The starting design is a 126-residue nanobody that sits with its CDR2 and CDR3 loops against a nitroreductase. Its binding outcomes, like its structures, are predicted from modeled complexes rather than measured.

Target: MSGRSSGPPRVIVKATEPVARALAGRRWFPLWAVIHHRGRRSGTAYATPVALVPTVNPHEIVIGLPWGVQTNWAHNVIAAGGATLRWKGRDQPVVAPRIVEAAEAATLARPAFRPIVRRMPAAIVLERA

Starting design: QVQLQESGGGLVQAGGSLTLSCAVSGLIDSIGGVGWFRQAPGKEREFVAAIIVRLDFTYYTDSVKGRFTISRDNAKNTVFLQMNSLKPEDTAVYYCAAHRRGRYWRPNAPENYKYWGQGTQVTVSS

Predicted structure:
């Protein structure tokens, strides 16, 4: 459970997928962040650990989907038209979410990270609000 | 080169169902997404639904959610739009369109689609 916010509402916060477990084997992954989203039917708030991909354009946010497009938090973010991304203790509103194939995500990534991104089934791209 | 051909349009009573097909031919490996748009007389072309073909990920405009389903043929390059619970407001010419793989794409932006079909008329009588 990764809630470090000092002021969020009293909501149940839980990981909705095993992304955190897959990334735990990379203990020093410096681009660890949390995406806050809500269930479409329940309205329940969730906080899900995600790995950011460094991008060429600093206004673009790329998050890999290592388990593919059937990821609940990604569906919630698409349905809501955005989310709040918590990174290094700061909240960043993000908007205009879109699912992309690995090849497109790689073109947005900084060159050093393109091989890793190409191995993922898909990614989600957002913009800083 | 990519070519798109719609079929399945027609006249149907309100509450009825209709399935549109979009056959994609040519350099099909260059296609990332396929979308359906519609245009009623005197109105702007509007987004209906889209699918990222290789990912089987779908998008819908709000007015058709729960009533329309976009899908694809696993072995072939045909995209379907299953339209249920049709309303007179759904009357329009329906166009399929395809986006080039690897290019910037927002599913609801017609300018992001390079290839367009000729359209098929759907008429829903009250």
């Amino acid at each position: 459970m990764s809630g470090r916010s000092s002021g969020p509402p009293r909501v149940i916060v839980k990981a909705t997928e095993p992304v955190a477990r897959a990334l735990a084997g990379r203990r020093w992954f410096p681009l660890w962040a949390v995406i806050h989203h809500r269930g479409r039917r329940s309205g329940t708030a969730y906080a899900t650990p995600v790995a950011l991909v460094p991008t060429v354009n600093p206004h673009e946010i790329v998050i890999g989907l290592p388990w593919g497009v059937q990821t609940n938090w990604a569906h919630n973010v698409i349905a809501a038209g955005g989310a709040t991304l918590r990174w290094k203790g700061r909240d960043q509103p993000v908007v205009a979410p879109r699912i992309v194939e690995a090849a497109e995500a790689a073109t947005l990534a900084r060159p050093a990270f393109r091989p890793i991104v190409r191995r993922m089934p898909a990614a989600i791209v957002l913009e800083r609000a | 080169q990519v070519q798109l051909q719609e079929s399945g349009g027609g006249l149907v009573q309100a509450g009825g169902s209709l399935t549109l097909s979009c056959a994609v031919s040519g350099l099909i490996d260059s296609i990332g997404g396929v979308g359906w748009f519609r245009q009623a007389p005197g109105k702007e072309r509007e987004f209906v639904a889209a699918i990222i073909v290789r990912l089987d990920f779908t998008y819908y405009t709000d007015s058709v959610k729960g009533r329309f389903t976009i899908s694809r043929d696993n072995a072939k390059n045909t995209v379907f739009l299953q339209m249920n619970s049709l309303k007179p407001e759904d009357t329009a010419v329906y166009y399929c369109a395809a986006h080039r793989r690897g290019r910037y794409w927002r599913p609801n932006a017609p300018e992001n689609y390079k290839y367009w079909g000729q359209g098929t008329q759907v008429t829903v009588s009250s």

Numbering runs sequentially along each chain, without an antibody scheme. In CDR2, the binder's I52, R54, L55, F57 and Y59 cover the target's strand residues I99, E101 and A122, loop residue V69, and helix residues H75 and I78. In CDR3, the binder's Y104 lies against target R98, while its R101 and R106 form salt bridges with target E101 and E127. This is our first working design, and every change is made on the binder.

## Round 1: D56 and Y59

With D56→L and Y59→R in CDR2, the nanobody is predicted to bind far worse. D56 only grazes target Q70, whereas Y59 rests on target I78. Arginine would bring a charge to that nonpolar contact, but the variant has no reliable pose in which to check this. We keep the starting design.

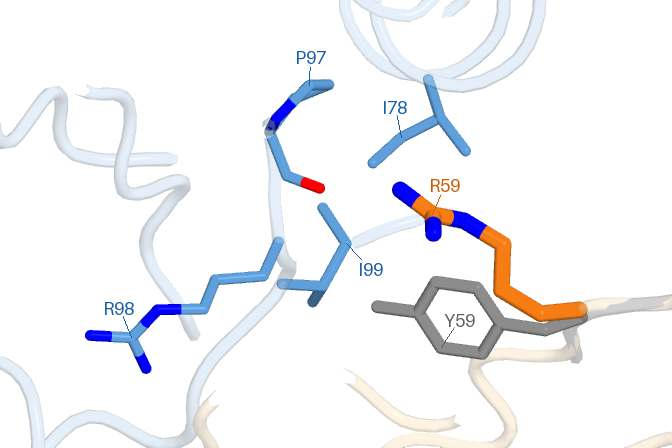
Y59→R laid onto the earlier pose near target I78 and R98, with the old side chain gray, the new one orange and target residues blue. Dashes in these pictures mark polar contacts in a single prediction; only those that persist from model to model count as bonds in the text.

## Round 2: Y59 and W105

Pairing Y59→P with W105→D in CDR3 is expected to give a much weaker binder. Proline removes the ring that meets target I78, and aspartate replaces a tryptophan that brushes target R98. The complex cannot be modeled confidently, and both changes are dropped.

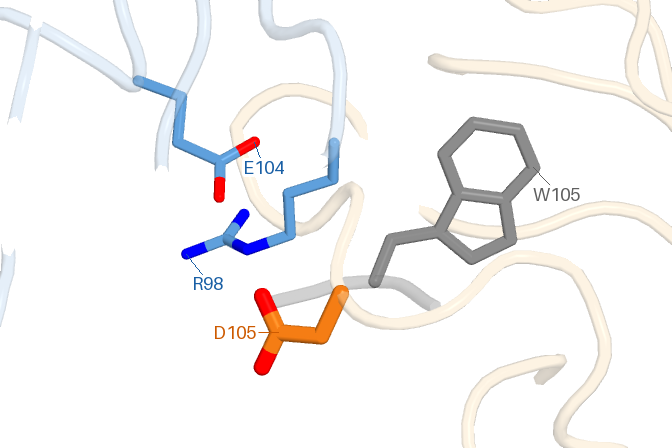
W105→D laid onto the earlier pose near target R98 and E104.

## Round 3: G33 and H99

G33→E in CDR1 and H99→R in CDR3 yield a design predicted to bind far better. Neither old residue touches the target consistently. Now E33 forms a salt bridge with target R98, and R99 forms one with target E104, so complementary charge is a likely explanation, though we cannot divide the credit.

The binder's L55 and Y104 also reach target V100, and Y59 meets target R98, while I52 eases off target I99. This becomes the working design.

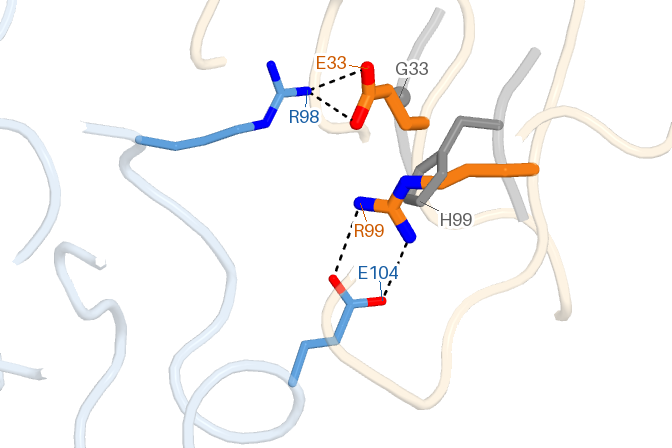
H99→R and G33→E with target R98 and E104.

## Round 4: I52, A109 and N112

The combination I52→L, A109→E and N112→Y is predicted to bind much worse and is discarded. I52 only skims the target strand from I99 to E101, and the two CDR3 positions make no lasting contact. With no dependable pose for the variant, the contacts do not explain the loss.

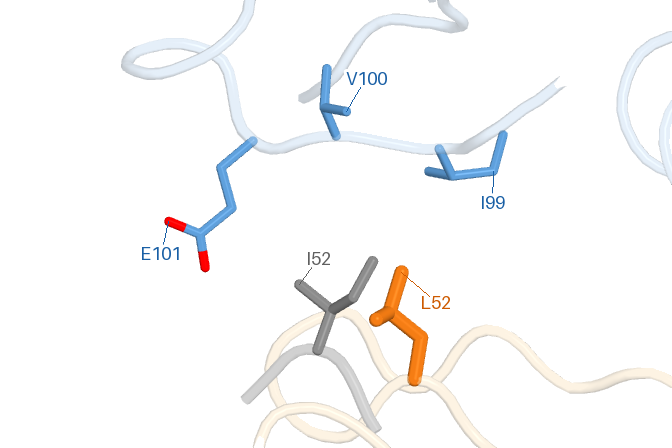
I52→L beside target I99, V100 and E101.

## Round 5: F57 and Y104

We expect a far weaker binder from F57→L with Y104→F. F57 lies against target V69, H75 and I99. Y104 covers target V100, L108 and V125, and makes backbone-mediated hydrogen bonds with target E104 and T107. Losing one ring and the other's hydroxyl may disturb both patches, but the new pose is uncertain. Neither change stays.

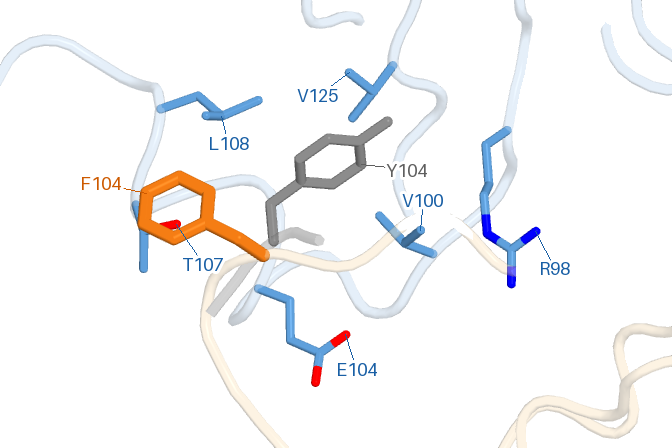
Y104→F laid onto the earlier pose among target V100, E104, T107, L108 and V125.

## Round 6: L55 and G102

After L55→V and G102→D, the design is predicted to bind far worse, so we set it aside. L55 spans target V69, V100, E101 and A122, a reach that shorter valine may lack. G102 hydrogen-bonds through its backbone to target E104, which an aspartate could repel. No trustworthy pose emerges to test either idea.

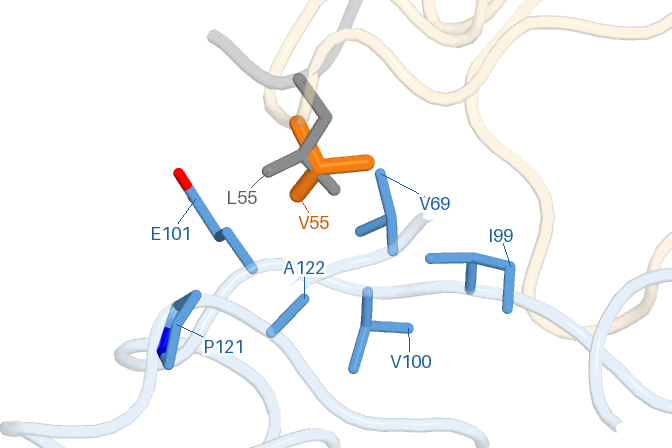
L55→V near target V69, V100, E101 and A122.

## Round 7: R101, Y104 and N108

Three CDR3 changes, R101→S, Y104→F and N108→G, are expected to make a much weaker binder. Serine cannot keep the salt bridge to target E101, glycine lacks the amide of N108, which hydrogen-bonds to target R98, and Y104 again loses its hydroxyl. These polar losses may add up, although the variant cannot be placed reliably. The working design stands.

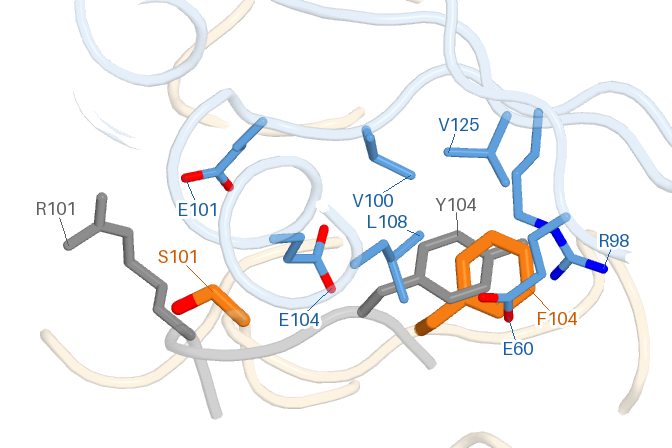
Y104→F and R101→S near target R98, V100, E101 and E104.

## Round 8: T58 and W105

With T58→P in CDR2 and W105→Y in CDR3, the nanobody is predicted to bind better, and we adopt both. Neither position holds a contact before or after, and the binder's R106 loses its salt bridge with target E127. The contacts do not account for the gain; an effect on loop shape is one possibility.

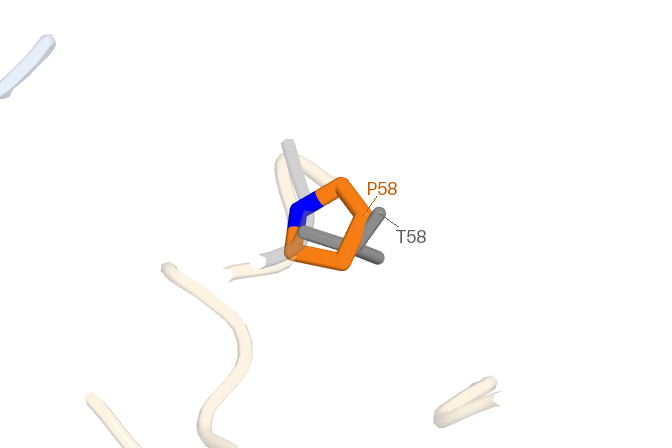
T58→P, with no target residue close enough to be drawn.

## Round 9: Y59 and G102

Y59→I together with G102→V is predicted to bind far worse and is rejected. Isoleucine removes the flat ring lying against target R98. Valine restricts the backbone where glycine hydrogen-bonds to target E104. Either could matter, and the modeled pose is too uncertain to say which.

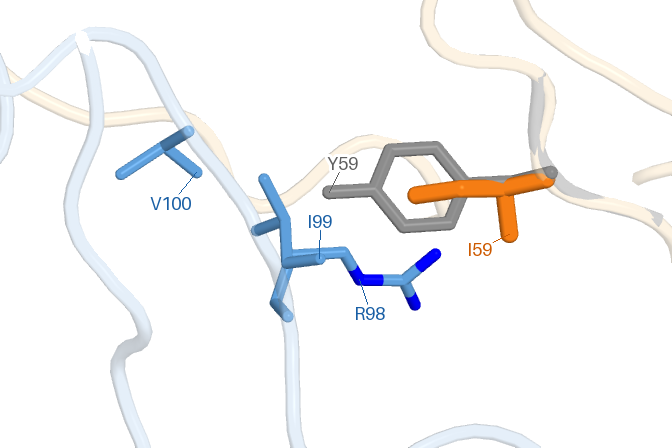
Y59→I laid onto the earlier pose near target R98, I99 and V100.

## Round 10: I52 and R106

A much weaker binder is expected from I52→G and R106→V. The light contact of I52 with the target strand disappears, while position 106 is out of contact either way. The binder's F57 trades target V69 for I78, and R54 gains a salt bridge with target E101. Perhaps position 52 needs some bulk to support CDR2. We keep neither change.

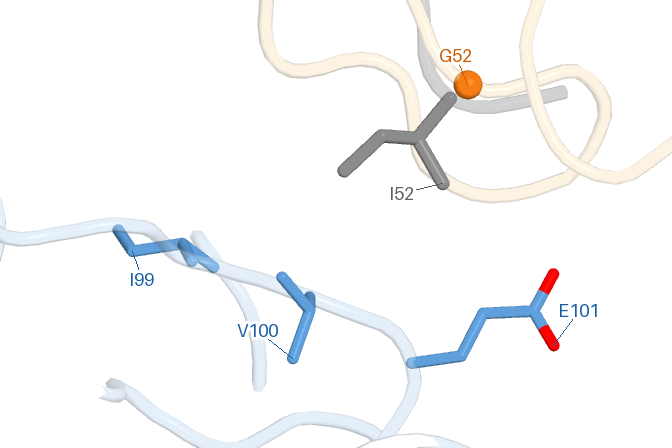
I52→G beside target I99, V100 and E101.

## Round 11: D29, I52 and R100

Combining D29→S in CDR1 with I52→V and R100→E gives a design predicted to bind far worse. Position 29 stays clear of the target, and V52 still brushes target I99 and E101. R100 grazes target E104, but its replacement does not. The binder's R99 and Y104 also lose their bonds to that glutamate, suggesting repulsion from the new negative charge. The variant is dropped.

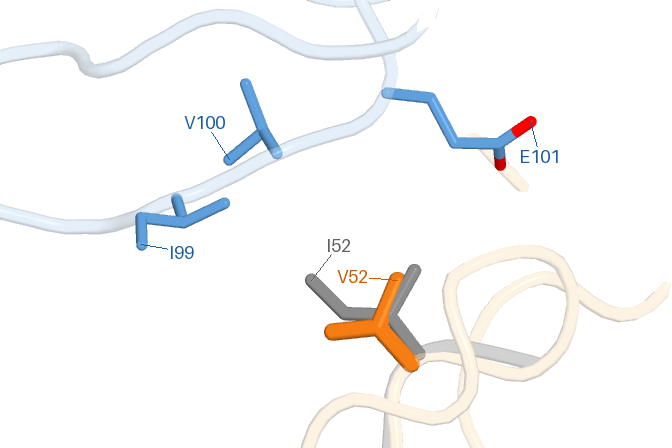
I52→V near target I99, V100 and E101.

## Round 12: Y104 and N108

Y104→I with N108→Y is expected to be a weaker binder and is not retained. Isoleucine merely grazes target R98, giving up the tyrosine's hydrogen bonds and its coverage of target V100, L108 and V125. Y108 loses the hydrogen bond to target R98, and Y59 leaves that residue too. Hydrophobicity alone seems insufficient at binder position 104.

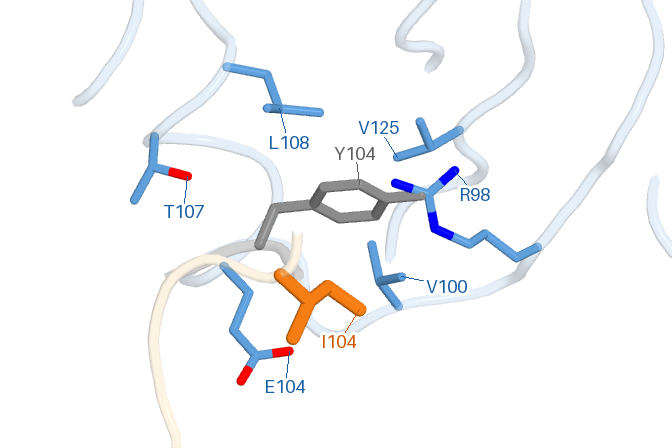
Y104→I among target R98, V100, L108 and V125.

## Round 13: I52, F57 and R103

The set I52→L, F57→Y and R103→T is predicted to bind worse. L52 gains contact with target V100, but Y57 keeps only target V69 and I99, losing H75. T103 just brushes target T107, where arginine rested firmly, and the binder's Y104 loses both hydrogen bonds. The losses apparently outweigh the gain, and the working design stays.

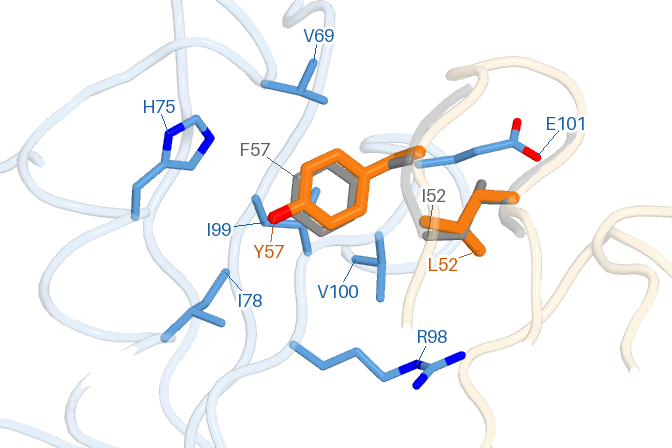
F57→Y and I52→L near target V69, H75, I99 and V100.

## Round 14: R54, Y104 and R106

With R54→K, Y104→G and R106→L, we expect a far weaker binder and carry nothing forward. Lysine preserves the charge beside target E101, and R106 has no stable contact to lose. Glycine strips the ring from target V100, L108 and V125, making it the main suspect, though no convincing pose is available.

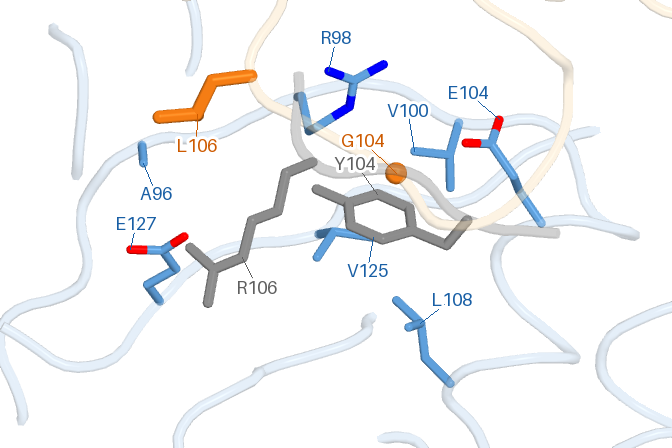
Y104→G and R106→L near target V100, L108, V125 and E127.

## Round 15: D29, I52 and P107

D29→S and I52→V, now with P107→Q in CDR3, are predicted to bind better and give us a new working design. S29 remains out of contact, V52 touches the strand lightly, and Q107 gives up the proline's contact with target R98. Instead, the binder's Y104 and the backbone of Y105 engage R98, and F57 reaches target I78. The binder's R103 loosens from target T107, and Y104 loses its two hydrogen bonds.

Removing proline may let CDR3 resettle. Round 11 shares the first two changes, so the opposite outcomes point to harm from R100→E, benefit from P107→Q, or both.

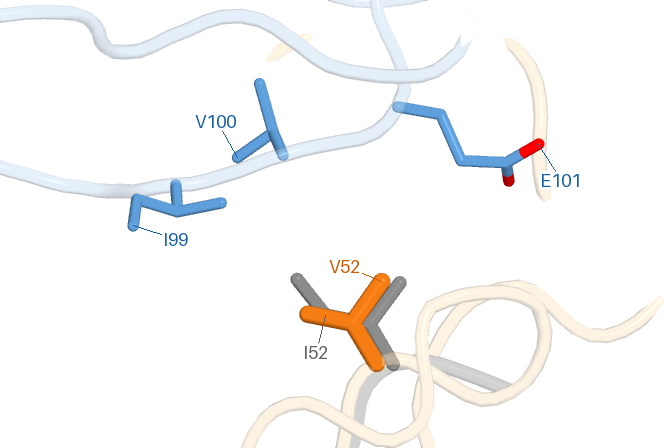
I52→V alongside target I99, V100 and E101.

## Round 16: V52, R103 and R106

The nanobody carrying V52→H, R103→T and R106→Y is predicted to bind much worse, and we discard it. In the working design, R106 has regained its salt bridge with target E127, which tyrosine cannot supply. Histidine may crowd the target strand, while R103 only grazes target E104. The variant's pose is unresolved, as is the cause.

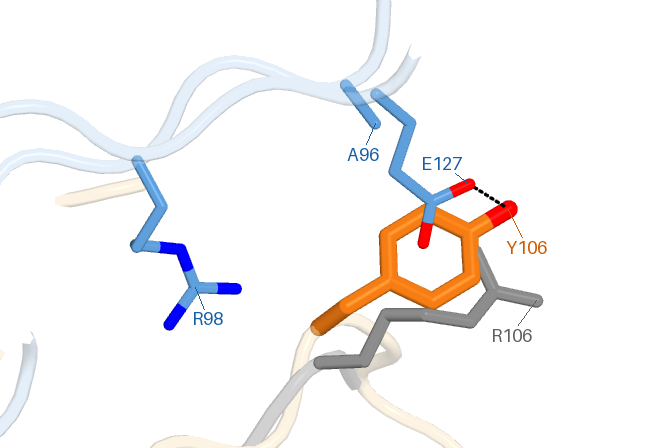
R106→Y near target A96, R98 and E127.

## Round 17: L55 and Y104

L55→G with Y104→D is expected to produce a far weaker binder and is rejected. Glycine abandons the patch around target V69 and A122, and aspartate would put a charge against target V100, L108 and V125. No credible pose results, consistent with removing two hydrophobic anchors at once.

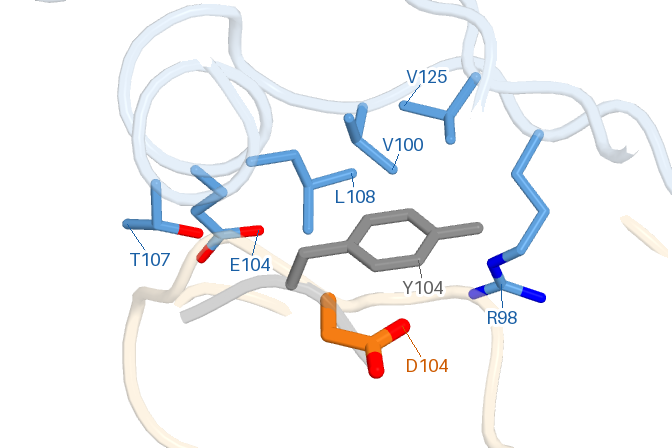
Y104→D laid onto the earlier pose among target R98, V100, L108 and V125.

## What the predictions favor

The best design overall comes from round 15 and carries D29→S, G33→E, I52→V, T58→P, H99→R, W105→Y and P107→Q. Its interface is confidently modeled, and it is predicted to bind far better than the start.

Final design: QVQLQESGGGLVQAGGSLTLSCAVSGLISSIGEVGWFRQAPGKEREFVAAIVVRLDFPYYTDSVKGRFTISRDNAKNTVFLQMNSLKPEDTAVYYCAARRRGRYYRQNAPENYKYWGQGTQVTVSS

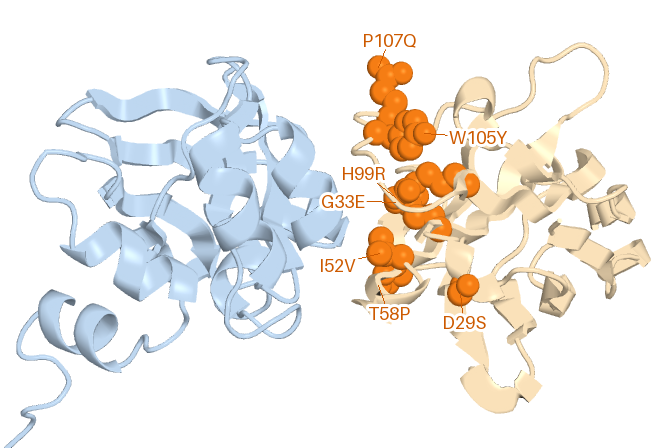
The whole final complex, with the target pale blue, the binder pale orange and side chains that differ from the start as orange spheres.

The predictions favor a hydrophobic center on the target strand from R98 to E101 and its neighbors. The binder's L55 covers target V69, V100 and A122, and F57 covers target V69, H75, I78 and I99. Tyrosines at binder positions 59 and 104 both meet target R98, with Y104 extending over target V100, L108 and V125.

Around this center, they favor matched charges: binder E33 for target R98, and binder arginines at 99, 101 and 106 for target E104, E101 and E127. The binder's G102 adds a backbone hydrogen bond to target E104, and its N108 bonds to target R98.

Changes were always tested in groups, so single-position rules remain inferences. The predictions argue against acidic residues at binder positions 100 and 102, near target E104, against replacing G102 or shrinking L55, and against altering the aromatic side chains of the binder's F57, Y59 and Y104.